Student: The target is an ATP-binding cassette domain-containing protein from Actinomycetota.

Target sequence: MSQWFRVINFCASEHGYLSVSTGWDNLVMFGRLYHLSPQSAKKRAEELLEQFSLTDAAKRSIRTYSGGMRRRLDLAASLIVRPKILFLDEPTTGLDPRGRQEMWGVIQSLVKGGTTLLLTTQYLEEADSLADEIVVVDHGKVIARGTSDELKRQVGGERLEVVSESKDLDQVAKIVASVTGANIKRDDDLRQVSAPVTSGSRALIDAARALDEAGIHPLDIGLKRPSLDDVFIALTGHVAEEKVEEVAPTRGRRKK

Starting minibinder: RKIFAIINSYRKLGKSSDSENYKKVLLEFAKEVFDEVDDDDDDDDDDDIDEVILEFIDLVVKR

Backbone model:
């Protein structure tokens, strides 16, 4: 049973550490519990504190750690034995954007070091940023599986997006629909029209030319790849939200 | 060497069958990952690893 931690370990939010003790003492203690020699436990603790940017806090009680610091310590503790597989449960929940980016960098370096990760997340950009393969679960059922790119292709790849003055949006919508040959999406609050494209550079050039010929000067025009949020909305919104759009086709939120 | 992400549409899972189905999804993918990484010379310990995985899943789903 104890040998499974060298094959598979898990990192969850745990506060079963000796909370009056320092981050250093806790990591050394877990190294000893995992049967490292005293010297190896100390060396491993030093390595992990450095890797997780906790060196300056190492000698303070973990009661003084922020949520982000505690999350990094939890991850560090799970890596003492260098497991082949690590489970991560919502590894960045509750972190600010800077802390999230730092944790993503650490997670990516673990994979580079040979660890395989299985993570759960409700943050789609986390899965997009980190994952080689994504499983989308809705109401306890797998509704999609694949790489980020494979999932994004289900909503049509790149999108042409045009931002213009409100007075021009009707005409912009017509031009974008004509150039792309696709159904457009329009957001009056963002003054934006978008459509999926199959050849992004050509669609951008053609749309810019057509807008210029019509005397329309967009505030912005560009290509955007769909996000996993777009995928998730397409997969789940078609099941739940499509009836709402059929009854009252609105453009969502406005801020004007 | 890979990162597998499970995106759950979150918090729809009261104490319903959706929660149990989610646990099954987690178990199956965890076992798939385990088989992909370490499907060598062992072993008769597959049942033990299932228990380890299920304990983790019970922690995750209750949150």
């Amino acid at each position: 049973m104890s040998q499974w931690f060298r094959v598979i370990n898990f990192c969850a939010s745990e506060h079963g550490y000796l909370s009056v003790s320092t981050g250093w003492d806790n990591l050394v203690m877990f190294g000893r519990l995992y049967h490292l020699s005293p010297q190896s436990a100390k060396k491993r603790a030093e390595e992990l504190l450095e890797q997780f940017s906790l060196t300056d806090a190492a000698k303070r009680s973990i009661r003084t750690y922020s949520g982000g610091m505690r999350r990094r310590l939890d991850l560090a503790a799970s890596l003492i034995v260098r497991p082949k597989i690590l489970f991560l449960d919502e590894p960045t929940t509750g972190l600010d954007p800077r802390g999230r980016q730092e944790m993503w960098g650490v997670i990516q370096s673990l994979v580079k070091g040979g660890t395989t990760l299985l993570l759960t997340t409700q943050y789609l950009e986390e899965a997009d940023s980190l994952a080689d393969e994504i499983v989308v679960v809705d109401h306890g059922k797998v509704i999609a599986r694949g790489t980020s790119d494979e999932l994004k292709r289900q909503v049509g790849g790149e999108r042409l997006e045009v931002v213009s003055e409100s007075k021009d949006l009707d005409q912009v919508a017509k031009i974008v629909a004509s150039v792309t040959g696709a159904n457009i999406k329009r957001d009056d609050d963002l003054r934006q029209v978008s459509a999926p494209v199959t050849s992004g550079s050509r669609a951008l050039i053609d749309a810019a030319r057509a807008l210029d010929e019509a005397g329309i000067h967009p505030l912005d025009i560009g290509l955007k790849r769909p996000s996993l949020d777009d995928v998730f909305i397409a997969l789940t919104g078609h099941v739940a939200e499509e009836k709402v759009e059929e009854v009252a086709p609105t453009r969502g939120r406005r801020k004007k | 060497r890979k990162i597998f992400a499970i995106i759950n549409s979150y918090r729809k899972l009261g104490k319903s069958s959706d929660s149990e189905n989610y646990k099954k999804v987690l178990l199956e993918f965890a076992k798939e990952v385990f088989d992909e990484v370490d499907d060598d010379d062992d072993d008769d310990d597959d049942d033990d690893i299932d228990e380890v995985i299920l304990e983790f899943i019970d922690l995750v789903v209750k949150r």

Tutor: Every structure and outcome here comes from prediction, and no affinity is measured.

Student: What does F4→N/I6→N/Y10→S in the binder do to its predicted affinity?

Tutor: It lowers it. Binder F4 and I6 lie in a strand that forms backbone hydrogen bonds with target L117, L119 and T121, while their side chains rest against T116, E133 and L118. Both asparagines only graze the target, and the loop residue S10 adds little. Polar side chains probably suit this largely hydrophobic stretch poorly. The starting design remains the current lead.

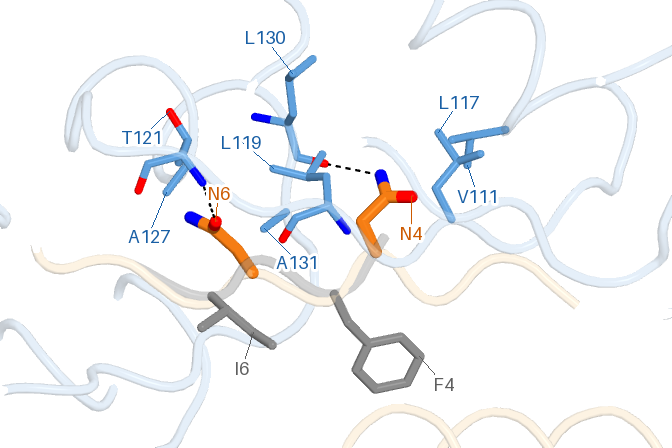
F4→N/I6→N near target L117, L119 and T121, with old side chains gray, new ones orange and target residues blue. These views use one predicted model apiece and draw its polar contacts as dashes; the text follows the consensus of the predictions, so the two can differ.

Student: Is the I6→H/D18→A/V33→M mutant predicted to retain less affinity than the current lead?

Tutor: Yes, far less. In the lead, I6 meets target L118, while D18 and V33 in the first helix meet target H139 and I85. The mutant cannot be placed reliably on the target, so there are no new contacts to interpret. A polar ring in the strand is a possible culprit.

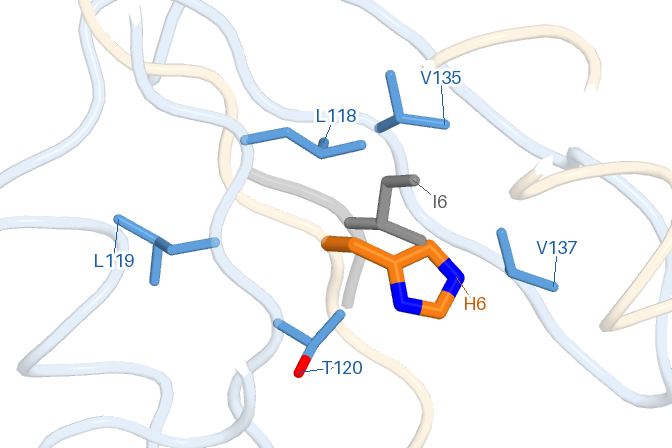
I6→H beside target L118, L119 and T120.

Student: Is the predicted effect of F4→Y/S9→P enhancing, neutral or detrimental?

Tutor: Strongly enhancing, and this becomes the current lead. Y4 keeps the strand pairing and side-chain contacts of F4 and also reaches target L118. P9 gives up serine's hydrogen bonds to target V137 and D138 but stays against F232, while binder N8 and Y10 settle onto V137 and F232. Proline may hold the loop in a useful shape, though either mutation could drive the gain.

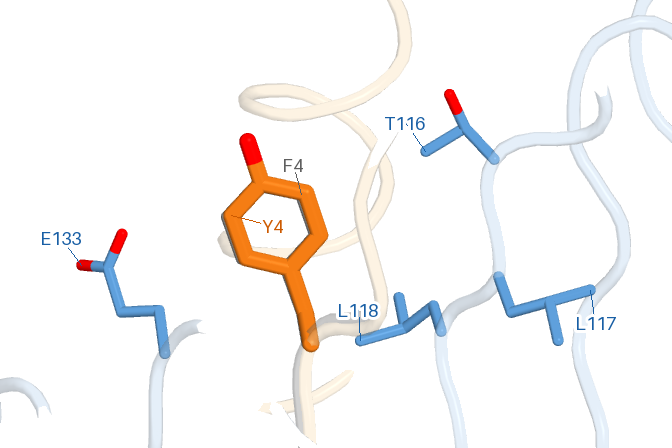
F4→Y among target T116, L117, L118 and E133.

Student: How does R1→P/L13→Y/F34→V change the modelled affinity?

Tutor: It raises it, and all three mutations carry forward. P1 touches target G114, as arginine did. In the loop, where L13 had no stable partner, Y13 hydrogen-bonds to target E90 and Q122. V34 in the first helix keeps target I85 and trades W4 and V7 for I8, while binder I49 picks up V7. Both the new polar contacts and the repacking could contribute.

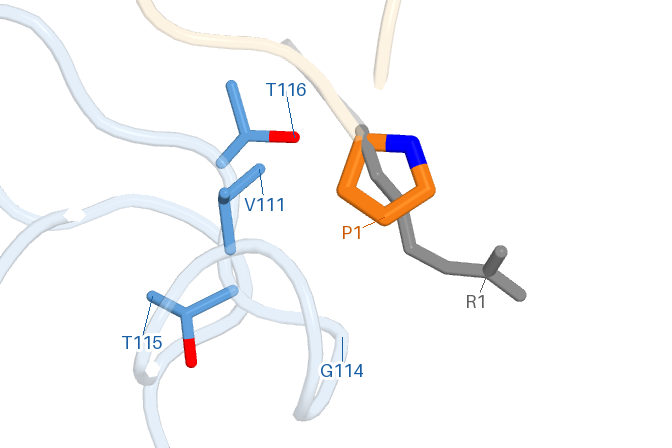
R1→P near target G114 and T115.

Student: Does Y13→Q/V52→Y retain less predicted affinity than the current lead?

Tutor: No, about the same, so the lead stays. Q13 loses the hydrogen bonds to target E90 and Q122. In the second helix, Y52 keeps valine's contacts with target W4 and F10, adds F5 and I8, and hydrogen-bonds to the I8 backbone. A loss and a gain may cancel, or neither may matter much.

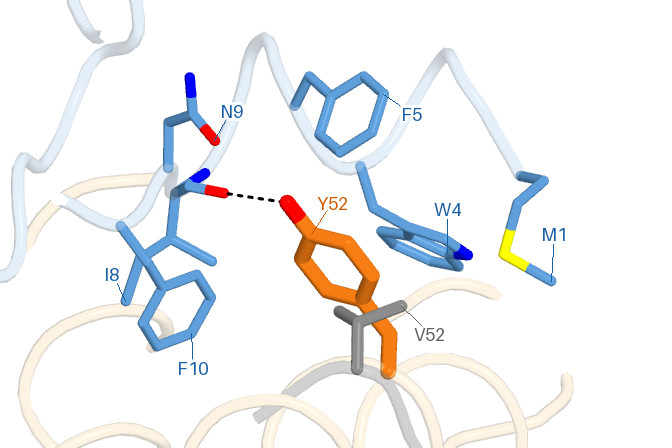
V52→Y beside target W4, F5, I8 and F10.

Student: How would you classify the computed effect of V52→A/R63→S?

Tutor: Enhancing, making this the current lead. A52 still reaches target W4 and F10, and binder D48 now lies against W4 too. At the binder's end, R63 only brushed target S13, and S63 has no lasting contact. Alanine favors helices and may seat this one comfortably, but the contacts explain little of the gain.

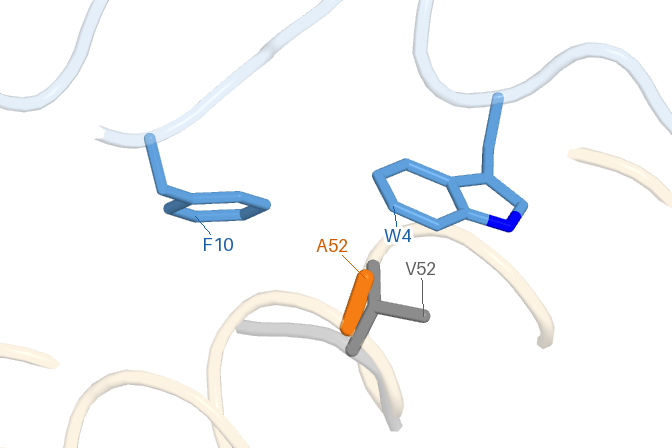
V52→A facing target W4 and F10.

Student: What happens to predicted affinity with P1→G/D18→L?

Tutor: It falls. G1 exchanges proline's contact with target G114 for a backbone hydrogen bond to V111. L18 touches target H139, as aspartate did, but the binder's loop residue R11 loses its packing against target E90. A floppier terminus or the missing charge at position 18 could be responsible.

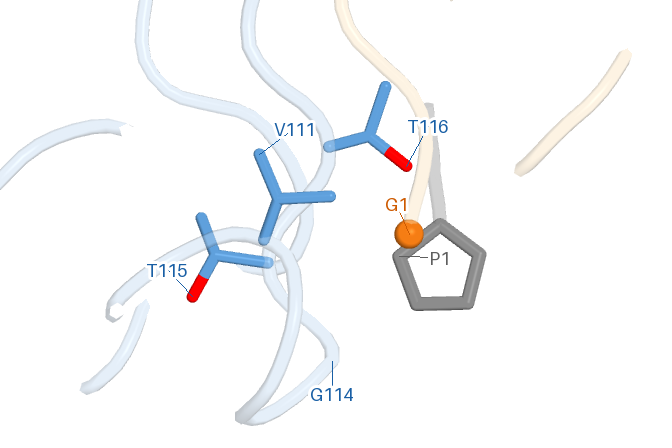
P1→G near target V111 and G114.

Student: Is D18→N/F56→L expected to hold less affinity than the current lead?

Tutor: Yes, much less. N18 preserves the contact with target H139. F56, in the second helix, spans target F10, C11, A12, F87 and D89, whereas L56 reaches only W4 and F10. Leucine probably cannot fill the space that the aromatic ring occupies, although the mutation at 18 may share the blame.

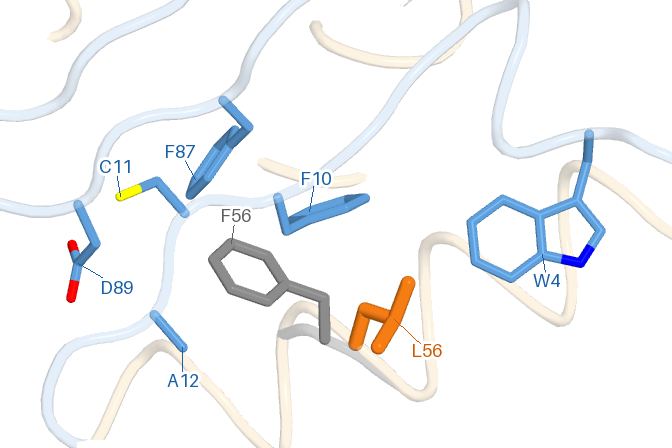
F56→L among target W4, F10, C11, A12, F87 and D89.

Student: In the predictions, is D18→E/V37→A/D48→E enhancing, neutral or detrimental?

Tutor: Detrimental. E18 still meets target H139, and A37, in the first helix, still meets I85 and T116 with a smaller side chain. E48 stays against target W4 but loses aspartate's hydrogen bond to S2. That loss and thinner packing at 37 may outweigh a new salt bridge from binder K2 to target E133.

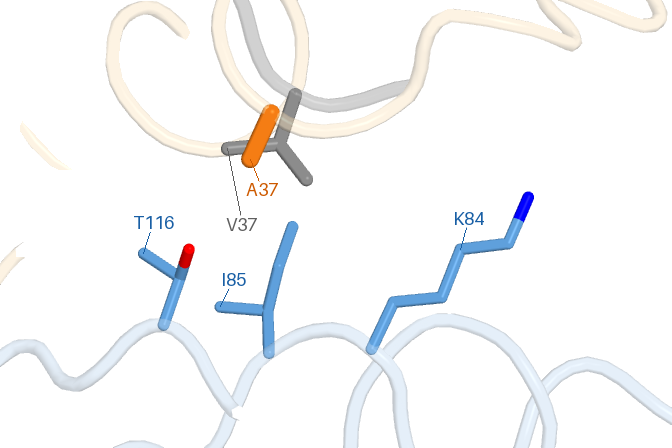
V37→A beside target K84, I85 and T116.

Student: What does A5→Q/K12→D do to the computed affinity?

Tutor: Nothing meaningful, and the lead is unchanged. Q5 keeps alanine's strand pairing with target E133 and V135 and its contacts with L119 and A127, adding T121. In the loop, D12 hydrogen-bonds to target Q122, which lysine only skimmed. The added contacts may merely repay the cost of taking polar groups out of water.

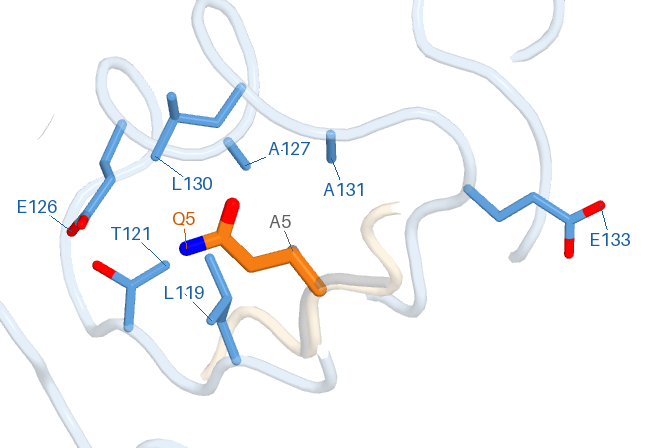
A5→Q near target L119, T121 and A127.

Student: Does the K2→R/V60→Y mutant have lower predicted affinity than the current lead?

Tutor: Yes, it does. R2 keeps lysine's contacts with target L117 and D132 and adds a salt bridge to E133. Y60, in the second helix, moves from valine's partner, target D89, to A12, and binder Y22 loses target V137. The bulky ring may disturb how the helices sit, and the salt bridge does not rescue the mutant.

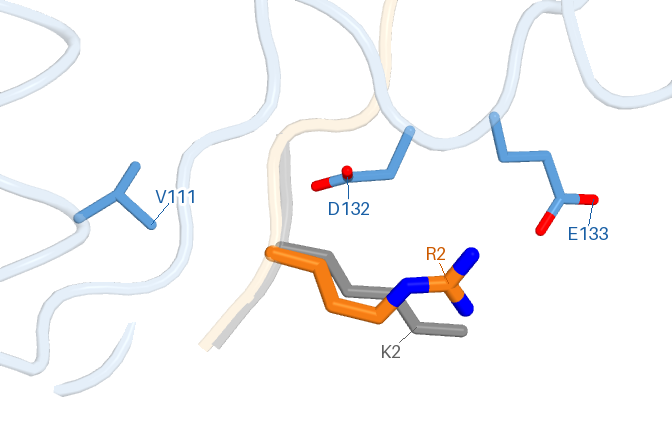
K2→R beside target D132 and E133.

Student: Which way do the predictions classify P9→V/Y10→W/R11→K?

Tutor: As detrimental. V9 keeps target F232, touches D138 and restores a backbone hydrogen bond to V137, but W10 leaves F232 for H139. R11 formed salt bridges with target D89 and E90 and lay against Q122, while K11 holds none of these. Equal charge apparently cannot replace arginine's broad, hydrogen-bonding tip, though losing proline may also reshape the loop.

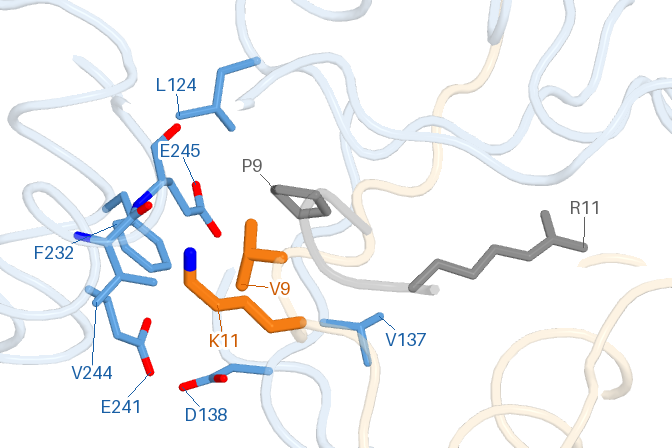
P9→V/R11→K, with target V137, D138 and F232.

Student: How does predicted affinity respond to I3→D/I7→H?

Tutor: It drops. Both strand residues keep their backbone pairing, but D3 loses target L119, L130 and A131 and puts a negative charge near D132. H7 keeps target L124 but leaves A127, I134 and V136, turning toward Q122, Y123 and F232. These hydrophobic sites seem to need nonpolar side chains as well as a paired backbone.

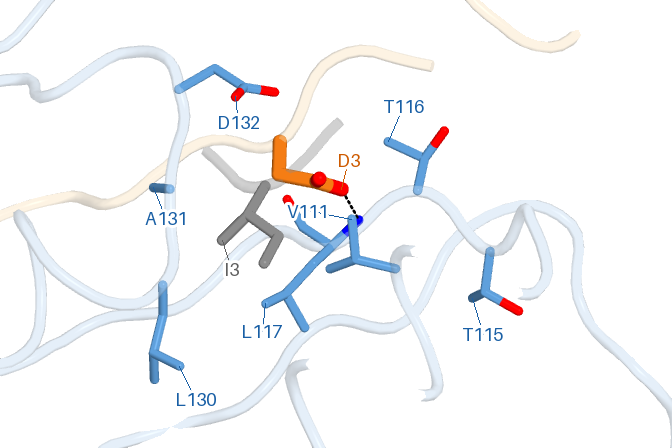
I3→D among target V111, L117, L130 and D132.

Student: Does I3→F/N8→V retain less modelled affinity than the current lead?

Tutor: Yes, it retains less. F3 keeps all of isoleucine's partners and adds target I107, but binder A5 loses target L119. At the strand's end, V8 keeps asparagine's backbone bond to target T121 and loses its contact with V137. The ring may crowd the strand, or N8 may be the more important loss.

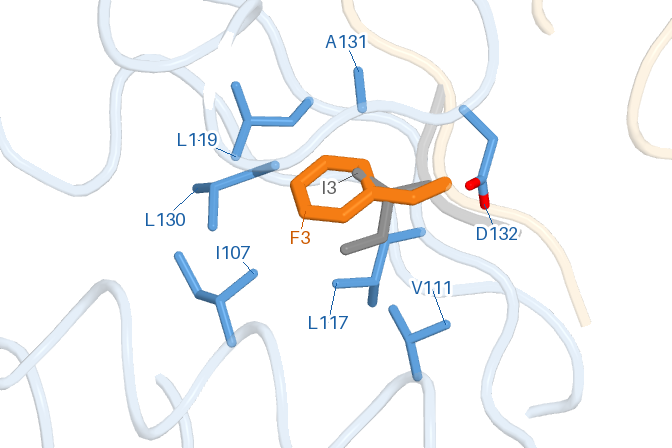
I3→F among target I107, V111, L117, L119 and L130.

Student: Is Y10→D/D18→E/D38→L predicted to be enhancing, neutral or detrimental?

Tutor: Detrimental. D10 gives up tyrosine's contact with target F232 and sits near the like-charged D138. E18 adds a hydrogen bond to target H139. In the loop between the helices, L38 touches target V7, K84 and I85 but cannot keep aspartate's salt bridge to K84, which binder D42 takes over. With that bridge replaced, position 10 is a plausible source of the loss.

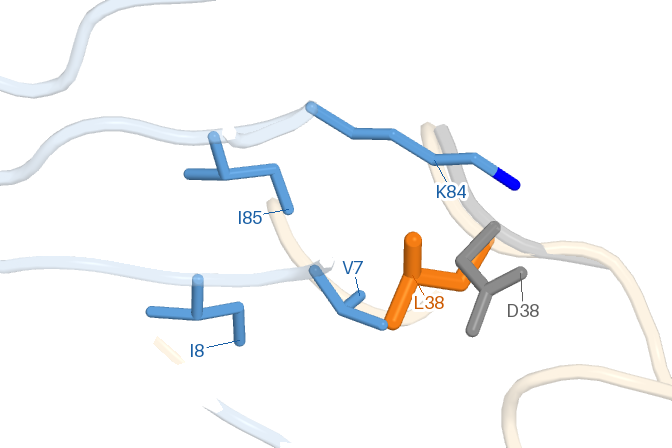
D38→L beside target V7, K84 and I85.

Student: What does I7→A/D18→E/E51→D do to the expected affinity?

Tutor: It lowers it sharply. A7 keeps its backbone bonds to target V135 and V137 but loses isoleucine's contacts with L124, A127, I134 and V136. E18 still touches target H139, and position 51 has no consistent partner either way. The emptied hydrophobic site is the likeliest cause, though binder D38 also loses its salt bridge to target K84.

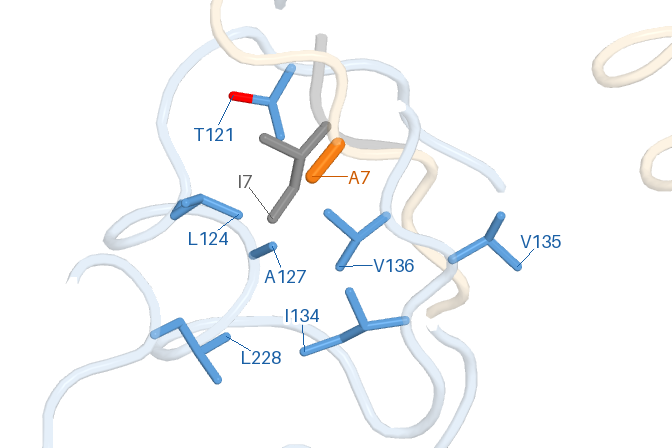
I7→A among target L124, A127, I134 and V136.

Student: Which design comes out best overall?

Tutor: The lead carrying R1→P/F4→Y/S9→P/L13→Y/F34→V/V52→A/R63→S. It is predicted to bind far better than the start, with a confidently modelled interface.

Final sequence: PKIYAIINPYRKYGKSSDSENYKKVLLEFAKEVVDEVDDDDDDDDDDDIDEAILEFIDLVVKS

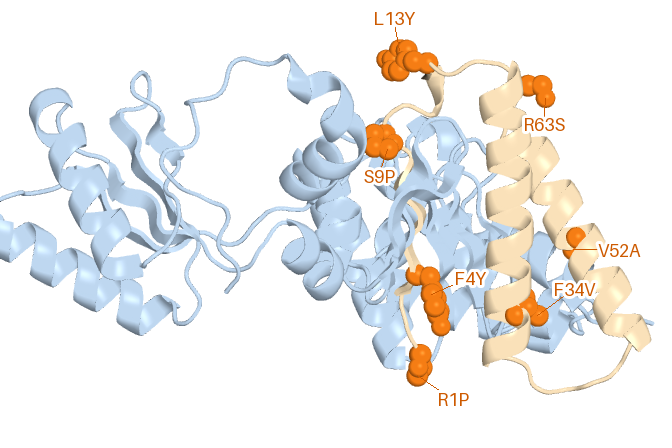
The whole final complex, with the target pale blue, the binder pale orange and side chains that differ from the start as orange spheres.

Student: So what does this target want from a binder?

Tutor: The predictions favor a strand, binder residues 2 to 8, that pairs with target L117 to T121 on one side and D132 to V137 on the other. They favor isoleucines at 3, 6 and 7 for the hydrophobic sites along it, and tyrosine at 4 against target T116 and L118. In the following loop, they favor P9 and Y10 against target F232, and arginine at 11 for the acidic D89 and E90. Y13's hydrogen bonds do not persist in the final model, so that position is less certain.

The binder's helices cover the surrounding surface. Valines at 33, 34 and 37 meet target I85, while E32 and D38 pair with target R145 and K84. I49, A52 and I53 lie along target W4, V7, I8 and F10, and the predictions favor an aromatic ring at 56 between F10 and F87.

They disfavor polar replacements for the strand's isoleucines, smaller side chains at 7 and 56, and acidic residues next to target D132 or D138. Every mutant that replaces binder D18 also fares worse, but always with other changes. Since mutations come in groups throughout, each single-position preference is an inference.